Designing an antibody Fv against a Sulfurimonas DUF2958 protein

The target is a DUF2958 domain-containing protein from Sulfurimonas.

Target sequence: MQLMTKELEKIIPAMYSDEDTKLENKTVYTKFFIHNWMWWILEYSKEDRLFFAYVQGQSDELGYVSLDELENLEVNGLRVERDLHFAPTRYGDIKELKC

Starting Fv sequence: VH: EVKLEESGGGLVQPGGSMKLSCAASGFKSKILIMDWVRQSPEKGLEWVAEISFIKYSIAIHYAESVKGRFTVSRDDSKSSVYLQMNSLRAEDTGIYYCSGNFNRYWGQGTLVTVSA VL: QVVLTQSPGIMSASPGEKVTITCSASSSVLFFYWFQQKPGTSPKLWIYSISVLASGVPARFRGSGSGTSYSLTISRMEAEDAATYYCQQRDSYPHTFGGGTKLEIK

The two are predicted to dock like this:
Amino acid sequence: MQLMTKELEKIIPAMYSDEDTKLENKTVYTKFFIHNWMWWILEYSKEDRLFFAYVQGQSDELGYVSLDELENLEVNGLRVERDLHFAPTRYGDIKELKC
Amino acid sequence: EVKLEESGGGLVQPGGSMKLSCAASGFKSKILIMDWVRQSPEKGLEWVAEISFIKYSIAIHYAESVKGRFTVSRDDSKSSVYLQMNSLRAEDTGIYYCSGNFNRYWGQGTLVTVSA
Amino acid sequence: QVVLTQSPGIMSASPGEKVTITCSASSSVLFFYWFQQKPGTSPKLWIYSISVLASGVPARFRGSGSGTSYSLTISRMEAEDAATYYCQQRDSYPHTFGGGTKLEIK
Repeated sequence: MQLMTKELEKIIPAMYSDEDTKLENKTVYTKFFIHNWMWWILEYSKEDRLFFAYVQGQSDELGYVSLDELENLEVNGLRVERDLHFAPTRYGDIKELKC
Repeated sequence: EVKLEESGGGLVQPGGSMKLSCAASGFKSKILIMDWVRQSPEKGLEWVAEISFIKYSIAIHYAESVKGRFTVSRDDSKSSVYLQMNSLRAEDTGIYYCSGNFNRYWGQGTLVTVSA
Repeated sequence: QVVLTQSPGIMSASPGEKVTITCSASSSVLFFYWFQQKPGTSPKLWIYSISVLASGVPARFRGSGSGTSYSLTISRMEAEDAATYYCQQRDSYPHTFGGGTKLEIK
């Protein structure tokens, strides 16, 4: 499954382009997942192929994750998927997120 | 091409202090995440600390063995990351590397020797 | 913290032999890495995302595993493969390394 599409590249803001917006008011544009890991995508650097995201995994926190690592990860036949039913949503309106 | 260059290593007595520098160049954007990793013959590679710029705070993490004694910092105007090491012990002896973007990039290392 | 235990600590292999280095984790991990280091040089990222070869890594290398059990395999040993190999997890802090496996050519 393609995680980063040309459509997503158009709407996901560049890294640091939205520094003055409080976390609760930032938009989550897409969501990636595998097993119980979840990445709630906020910003993307095309040059570095890095996402800024809220990461739920071993611990829950803001962090960076590599598109190359996500695209290529495979565990027992499972790969990272993009939630195709997720619409861009304000961070503070997402019930699954703590804040 | 991305380059990382450590400096500041040398000989120091137990209980002493030392500050290491890591100068970065060739990155197309800001360095977002940087690790310090050390190496000794007895322990091999040992992760020491990480600093990342998270928009709402700088996220910093330390290995338990150095917590309270080491402080990592960055100066974006100089494209540099630093490791302040206090209360040094013999077990801190090793080659110290700075390493970027999930340990994809590595400097050449700088030797720190803690010996009476 | 997640403890990574590599086995063996040291091994030798003749040219053409299959080599397997193992790494076990004290708890389940997802993001798993291997590094190669030759004497007098910095470590190099060798394998990331469990099984993906870093740029320039020969196709004879393979990474595999899941959960708590991971391995690096060389299908046919070559002299240039003599090095120390380290596994690493980055699921949680601290980002721990294994103790290393020194691979020597016979």

All structures and binding effects described here are computed rather than measured.

Trial 1. H:Lys55Arg, in CDR-H2, is predicted to be neutral. (H: and L: mark the binder's heavy and light chains, target residues have no prefix, and each chain is numbered sequentially.) Arginine keeps lysine's contact with Glu19, reaches Tyr16 and forms a salt bridge with Glu43. It also approaches the positive Lys26, which may cancel the gain. The starting design remains the incumbent, the best so far.

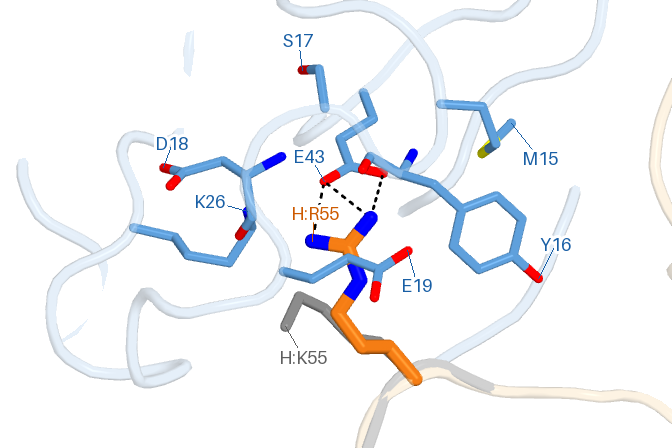
H:Lys55Arg near Glu19, Lys26 and Glu43, with the old side chain gray, the new one orange and target residues blue. Dashes in these pictures mark polar contacts in a single prediction; only those that persist from model to model count as bonds in the text.

Trial 2. H:Lys55His comes out level with the incumbent in the prediction. The imidazole ring retains Glu19 and also touches Lys26 and Phe52, but these additions bring no evident advantage, and lysine stays.

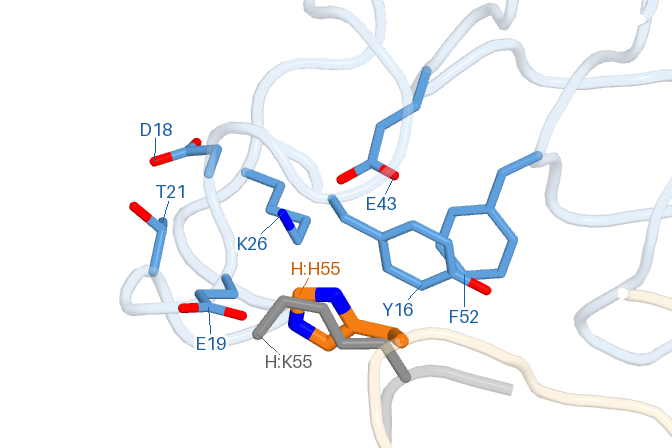
H:Lys55His with Glu19, Lys26 and Phe52.

Trial 3. H:Tyr56Trp in CDR-H2 and L:Leu30Lys in CDR-L1 are together predicted to weaken binding greatly. In the incumbent, the tyrosine hydrogen-bonds to the Thr21 backbone and rests against Lys22, Leu23, Lys26 and Leu62, while the leucine meets Trp37, Leu73 and Val75. The variant cannot be placed reliably. Either a bulkier ring or a charge in a hydrophobic patch could be responsible.

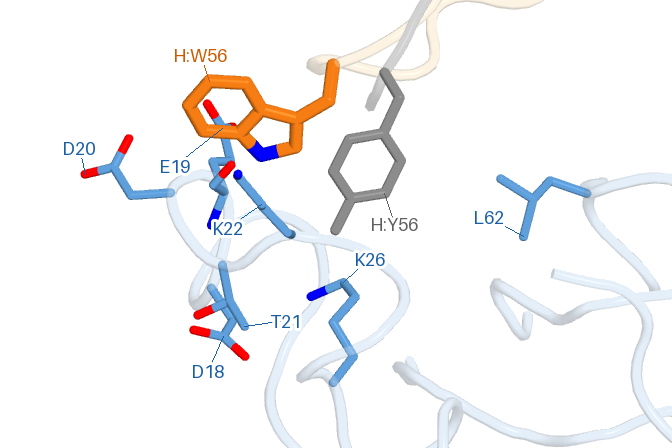
H:Tyr56Trp overlaid on the incumbent's pose, near Thr21, Lys22 and Lys26.

Trial 4. With L:Asp91His, in CDR-L3, the modelled interface deteriorates. Histidine keeps Trp37 but loses Gln58. Elsewhere, hydrogen bonds from L:Ser28 to Gln58 and from L:Ser49 to Glu69 disappear, as does the contact of H:Lys28 with Glu47. A new bond between H:His61 and Glu61 apparently fails to compensate.

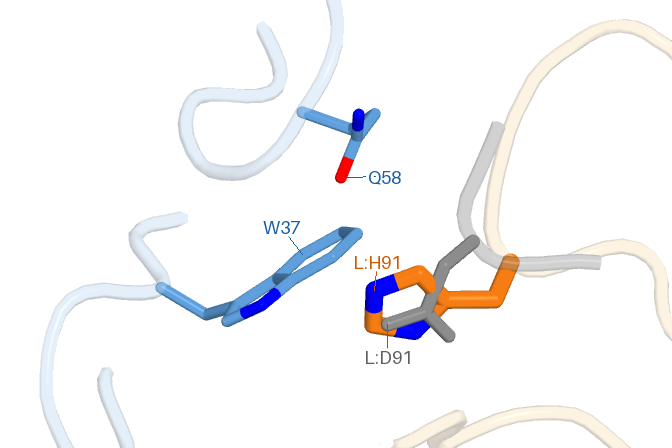
L:Asp91His beside Trp37 and Gln58.

Trial 5. H:Ile33Val in CDR-H1 and H:Ile54Leu in CDR-H2 come out ahead in the prediction. Valine touches Tyr64, where isoleucine had no persistent partner. Leucine adds Gly63 to the existing contacts with Phe52, Leu62 and Tyr64, and the neighbouring H:Phe53 gains a backbone hydrogen bond to Tyr16. Reshaping these aliphatic side chains may seat the loops more closely, though neither can be credited alone. Both enter the incumbent.

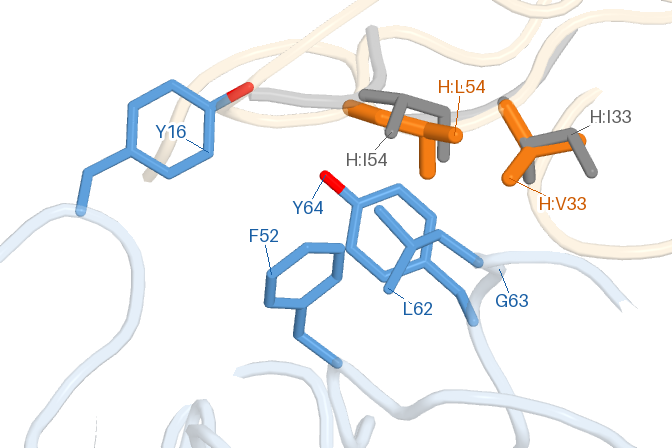
H:Ile33Val and H:Ile54Leu with Tyr16, Phe52, Leu62, Gly63 and Tyr64.

Trial 6. Pairing H:Tyr56Leu with the framework substitution L:Tyr48Lys is predicted to be strongly deleterious. The first removes the ring and hydroxyl near Thr21, and the second removes a ring lying against Asp68 and Glu69. Lysine might seem suited to those acids, but no dependable binding arrangement emerges in which to examine it.

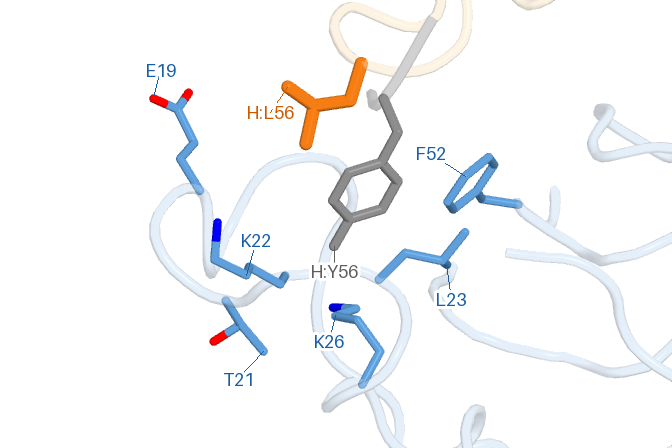
H:Tyr56Leu overlaid on the incumbent's pose, near Thr21, Leu23 and Phe52.

Trial 7. H:Arg104Asn in CDR-H3, with L:Leu30Ile and L:Phe31Tyr in CDR-L1, falls far behind in the prediction. The Fv docks differently. Asparagine hydrogen-bonds to Asn76, where arginine had no regular partner, but L:Ile30 makes no lasting contact, and L:Tyr31 meets His35 and Asn36 instead of Trp37, Trp39, Leu70 and Leu73. Leaving that hydrophobic patch plausibly explains the loss.

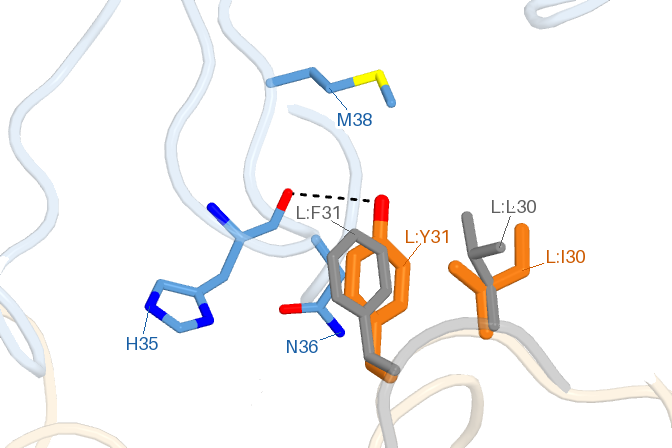
L:Phe31Tyr and L:Leu30Ile near His35, Asn36 and Met38, with the incumbent overlaid on the variant's pose.

Trial 8. H:Tyr56Phe is predicted to weaken binding. Only a hydroxyl is removed, yet the hydrogen bond to Thr21 goes along with the contacts to Lys22, Leu23, Lys26 and Phe52, leaving the ring against Glu19. This isolated substitution suggests that the hydroxyl helps position the whole side chain.

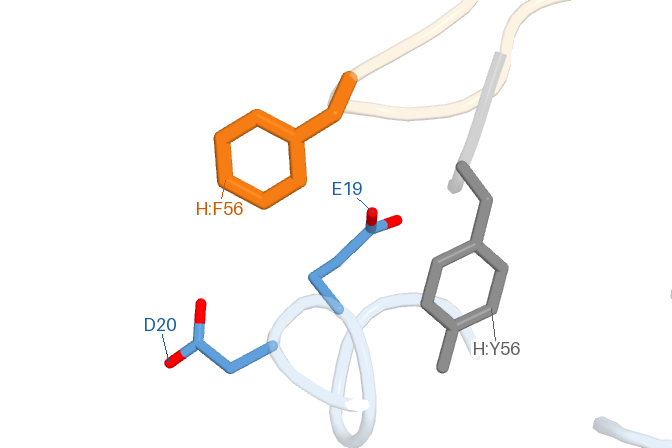
H:Tyr56Phe near Glu19 and Asp20, with the incumbent overlaid on the variant's pose.

Trial 9. The modelled interface deteriorates under H:Val33Thr, H:Phe53Gly and H:Phe102Ile, one in each heavy-chain CDR. Threonine still touches Tyr64, but glycine loses the backbone bond to Tyr16, and isoleucine trades Tyr64 for Val65 while keeping Leu50. H:Leu54 also gives up Leu62, Gly63 and Tyr64 for Tyr16. Looser packing around Tyr64 probably outweighs a new salt bridge from H:Lys30 to Glu19.

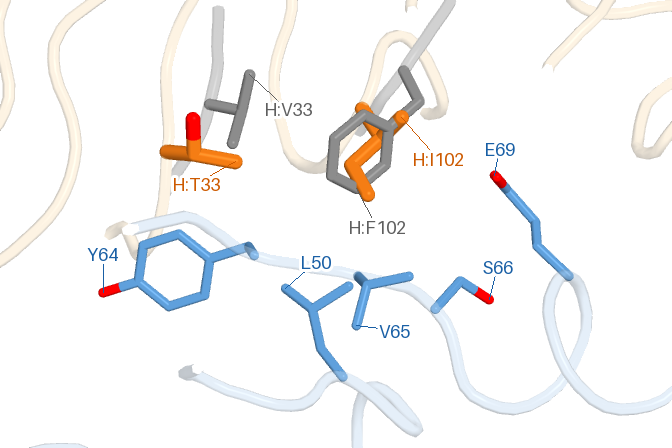
H:Phe102Ile and H:Val33Thr with Leu50, Tyr64 and Val65.

Trial 10. H:Tyr56Ile with L:Phe31Val is predicted to weaken binding sharply. Smaller, branched side chains replace the rings that met the Thr21 loop and the Trp37 patch. Lost aromatic surface is a reasonable explanation, but the variant's placement is too uncertain to assign contacts.

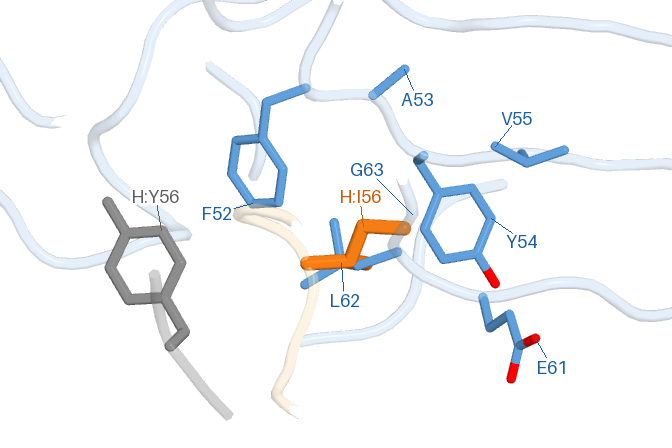
H:Tyr56Ile overlaid on the incumbent's pose, with Phe52, Glu61 and Leu62.

Trial 11. H:Lys55Asn, H:Tyr56Val and L:Asp91Tyr together come out far behind in the prediction. In the present incumbent, H:Lys55 bonds to the Asp18 backbone and pairs with Glu43, H:Tyr56 holds the Thr21 loop, and L:Asp91 touches Trp37. The variant yields no trustworthy complex, so the damage cannot be apportioned.

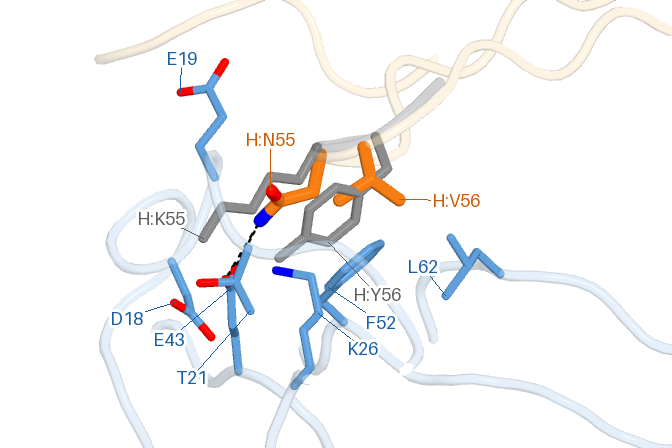
H:Lys55Asn and H:Tyr56Val with Asp18, Thr21, Lys26 and Glu43.

Trial 12. H:Lys55Pro is predicted to be beneficial. Proline gives up the Asp18 hydrogen bond and the salt bridge, and nestles against Tyr16, Glu43, Phe52 and Tyr64. Its compact ring may fit this aromatic surface and stiffen the loop, while removing a positive charge near Lys26. The gain comes even though H:Tyr56 loses its Thr21 bond and L:Phe31 loses Leu70, so neither contact appears indispensable. Proline is carried forward.

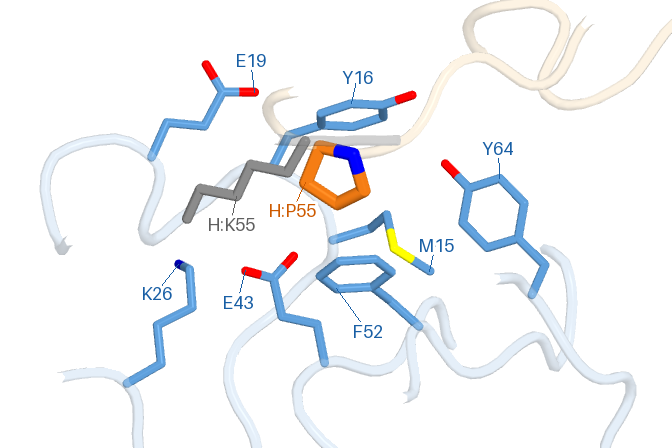
H:Lys55Pro among Tyr16, Glu43, Phe52 and Tyr64.

Trial 13. With H:Phe53Lys and L:Phe31Tyr, the modelled interface deteriorates severely. Lysine preserves the backbone bonds to Tyr16 and Tyr64, although the adjacent H:Leu54 loses Leu62. Tyrosine hydrogen-bonds to Trp39 but abandons Trp37 and Leu73, and L:Ser49 loses its bond to Glu69. A hydroxyl may fit poorly in this hydrophobic patch, but the trial does not isolate it.

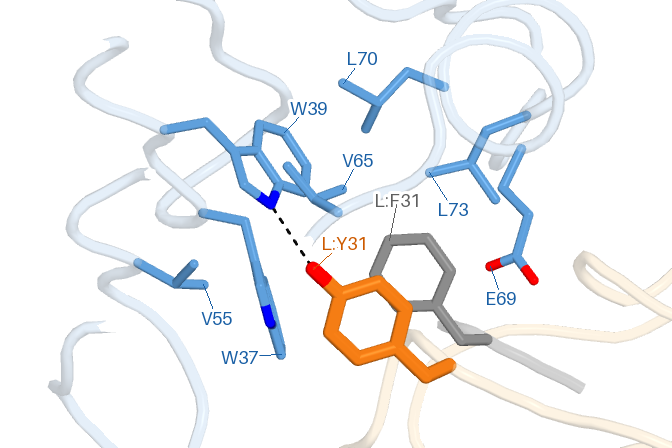
L:Phe31Tyr with Trp37, Trp39, Leu70 and Leu73.

Trial 14. H:Leu32Phe in CDR-H1, combined with L:Leu30Ile and L:Phe31Tyr, is predicted to be strongly deleterious. H:Phe32 adds Met15 and L:Ile30 adds Trp39, each retaining the earlier partners. L:Tyr31 again bonds to Trp39 and loses Leu73, and L:Ser92 loses Gln58. These contacts hardly explain so large an effect, though the recurring tyrosine is a suspect.

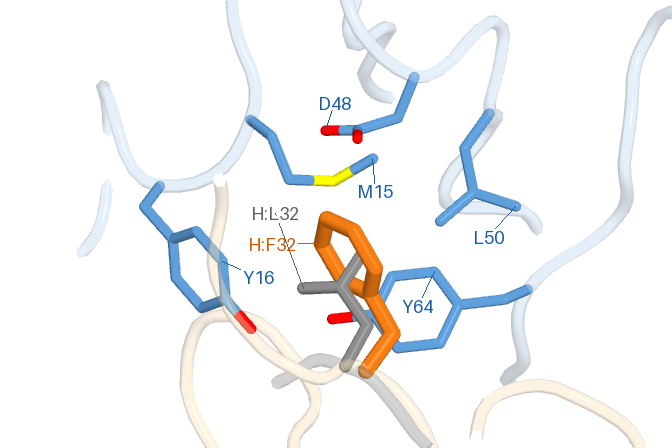
H:Leu32Phe among Met15, Tyr16, Asp48, Leu50 and Tyr64.

Trial 15. L:Val52Thr, in CDR-L2, is predicted to strengthen binding. Both side chains lie against Asn72, whose amide may prefer a polar neighbour of similar shape. Meanwhile L:Ser49 reaches Asn72 and L:Phe31 recovers Leu70. Threonine joins the incumbent.

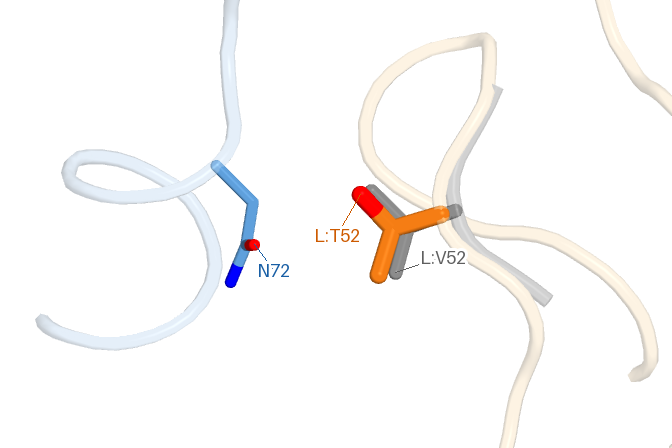
L:Val52Thr beside Asn72.

Trial 16. The modelled interface improves with H:Ile31Val, H:Ser52Gln and L:Leu30Ile. The first, in CDR-H1, has no consistent target contact before or after. Glutamine in CDR-H2 reaches Tyr64 and bonds to its backbone, which the shorter serine did not. L:Ile30 keeps Trp37 and Val75 and restores contact with Leu73. H:Tyr56 also regains its Thr21 bond, and L:Ser66 bonds to Asn76. The added hydrogen bonds may contribute, but individual effects are unresolved. All three substitutions are retained.

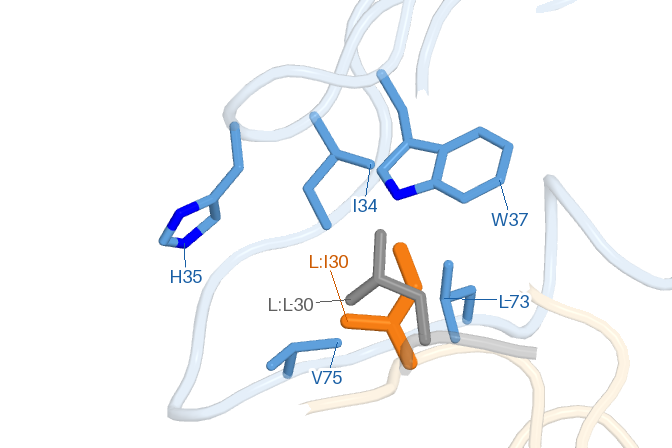
L:Leu30Ile with Trp37, Leu73 and Val75.

The best design overall carries H:Ile31Val, H:Ile33Val, H:Ser52Gln, H:Ile54Leu, H:Lys55Pro, L:Leu30Ile and L:Val52Thr, and comes out far ahead of the starting Fv in the prediction.

Final sequence: VH: EVKLEESGGGLVQPGGSMKLSCAASGFKSKVLVMDWVRQSPEKGLEWVAEIQFLPYSIAIHYAESVKGRFTVSRDDSKSSVYLQMNSLRAEDTGIYYCSGNFNRYWGQGTLVTVSA VL: QVVLTQSPGIMSASPGEKVTITCSASSSVIFFYWFQQKPGTSPKLWIYSISTLASGVPARFRGSGSGTSYSLTISRMEAEDAATYYCQQRDSYPHTFGGGTKLEIK

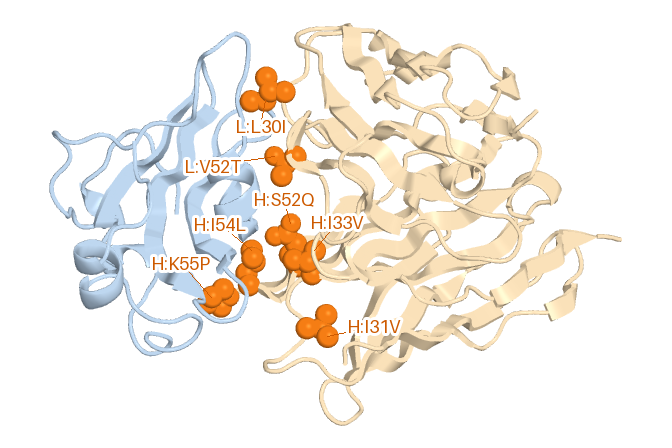
The final complex, with the target pale blue, the binder pale orange and side chains that differ from the start as orange spheres.

The predictions favor a binder that covers two largely hydrophobic patches. Around Tyr16, Leu50, Phe52 and Tyr64, they favor aliphatic side chains at H:Leu32, H:Val33 and H:Leu54, the compact H:Pro55 and the aromatic H:Phe102, supported by hydrogen bonds from H:Gln52 and the H:Phe53 backbone. Beside the Thr21 loop, H:Tyr56 is preferred even over phenylalanine.

Around Trp37, Trp39, Leu73 and Val75, they favor the nonpolar pair L:Ile30 and L:Phe31. The polar rim takes polar partners: L:Thr52 meets Asn72, L:Tyr33 and L:Ser49 hydrogen-bond to Glu69, and L:Arg90 forms a salt bridge with it.

The predictions argue against histidine in place of L:Asp91, against loosening the packing around Tyr64, and against replacing H:Tyr56 or L:Phe31, although the latter changes only alongside other substitutions. On this surface, a new salt bridge or hydrogen bond is not expected to repay the loss of well-fitted hydrophobic contacts.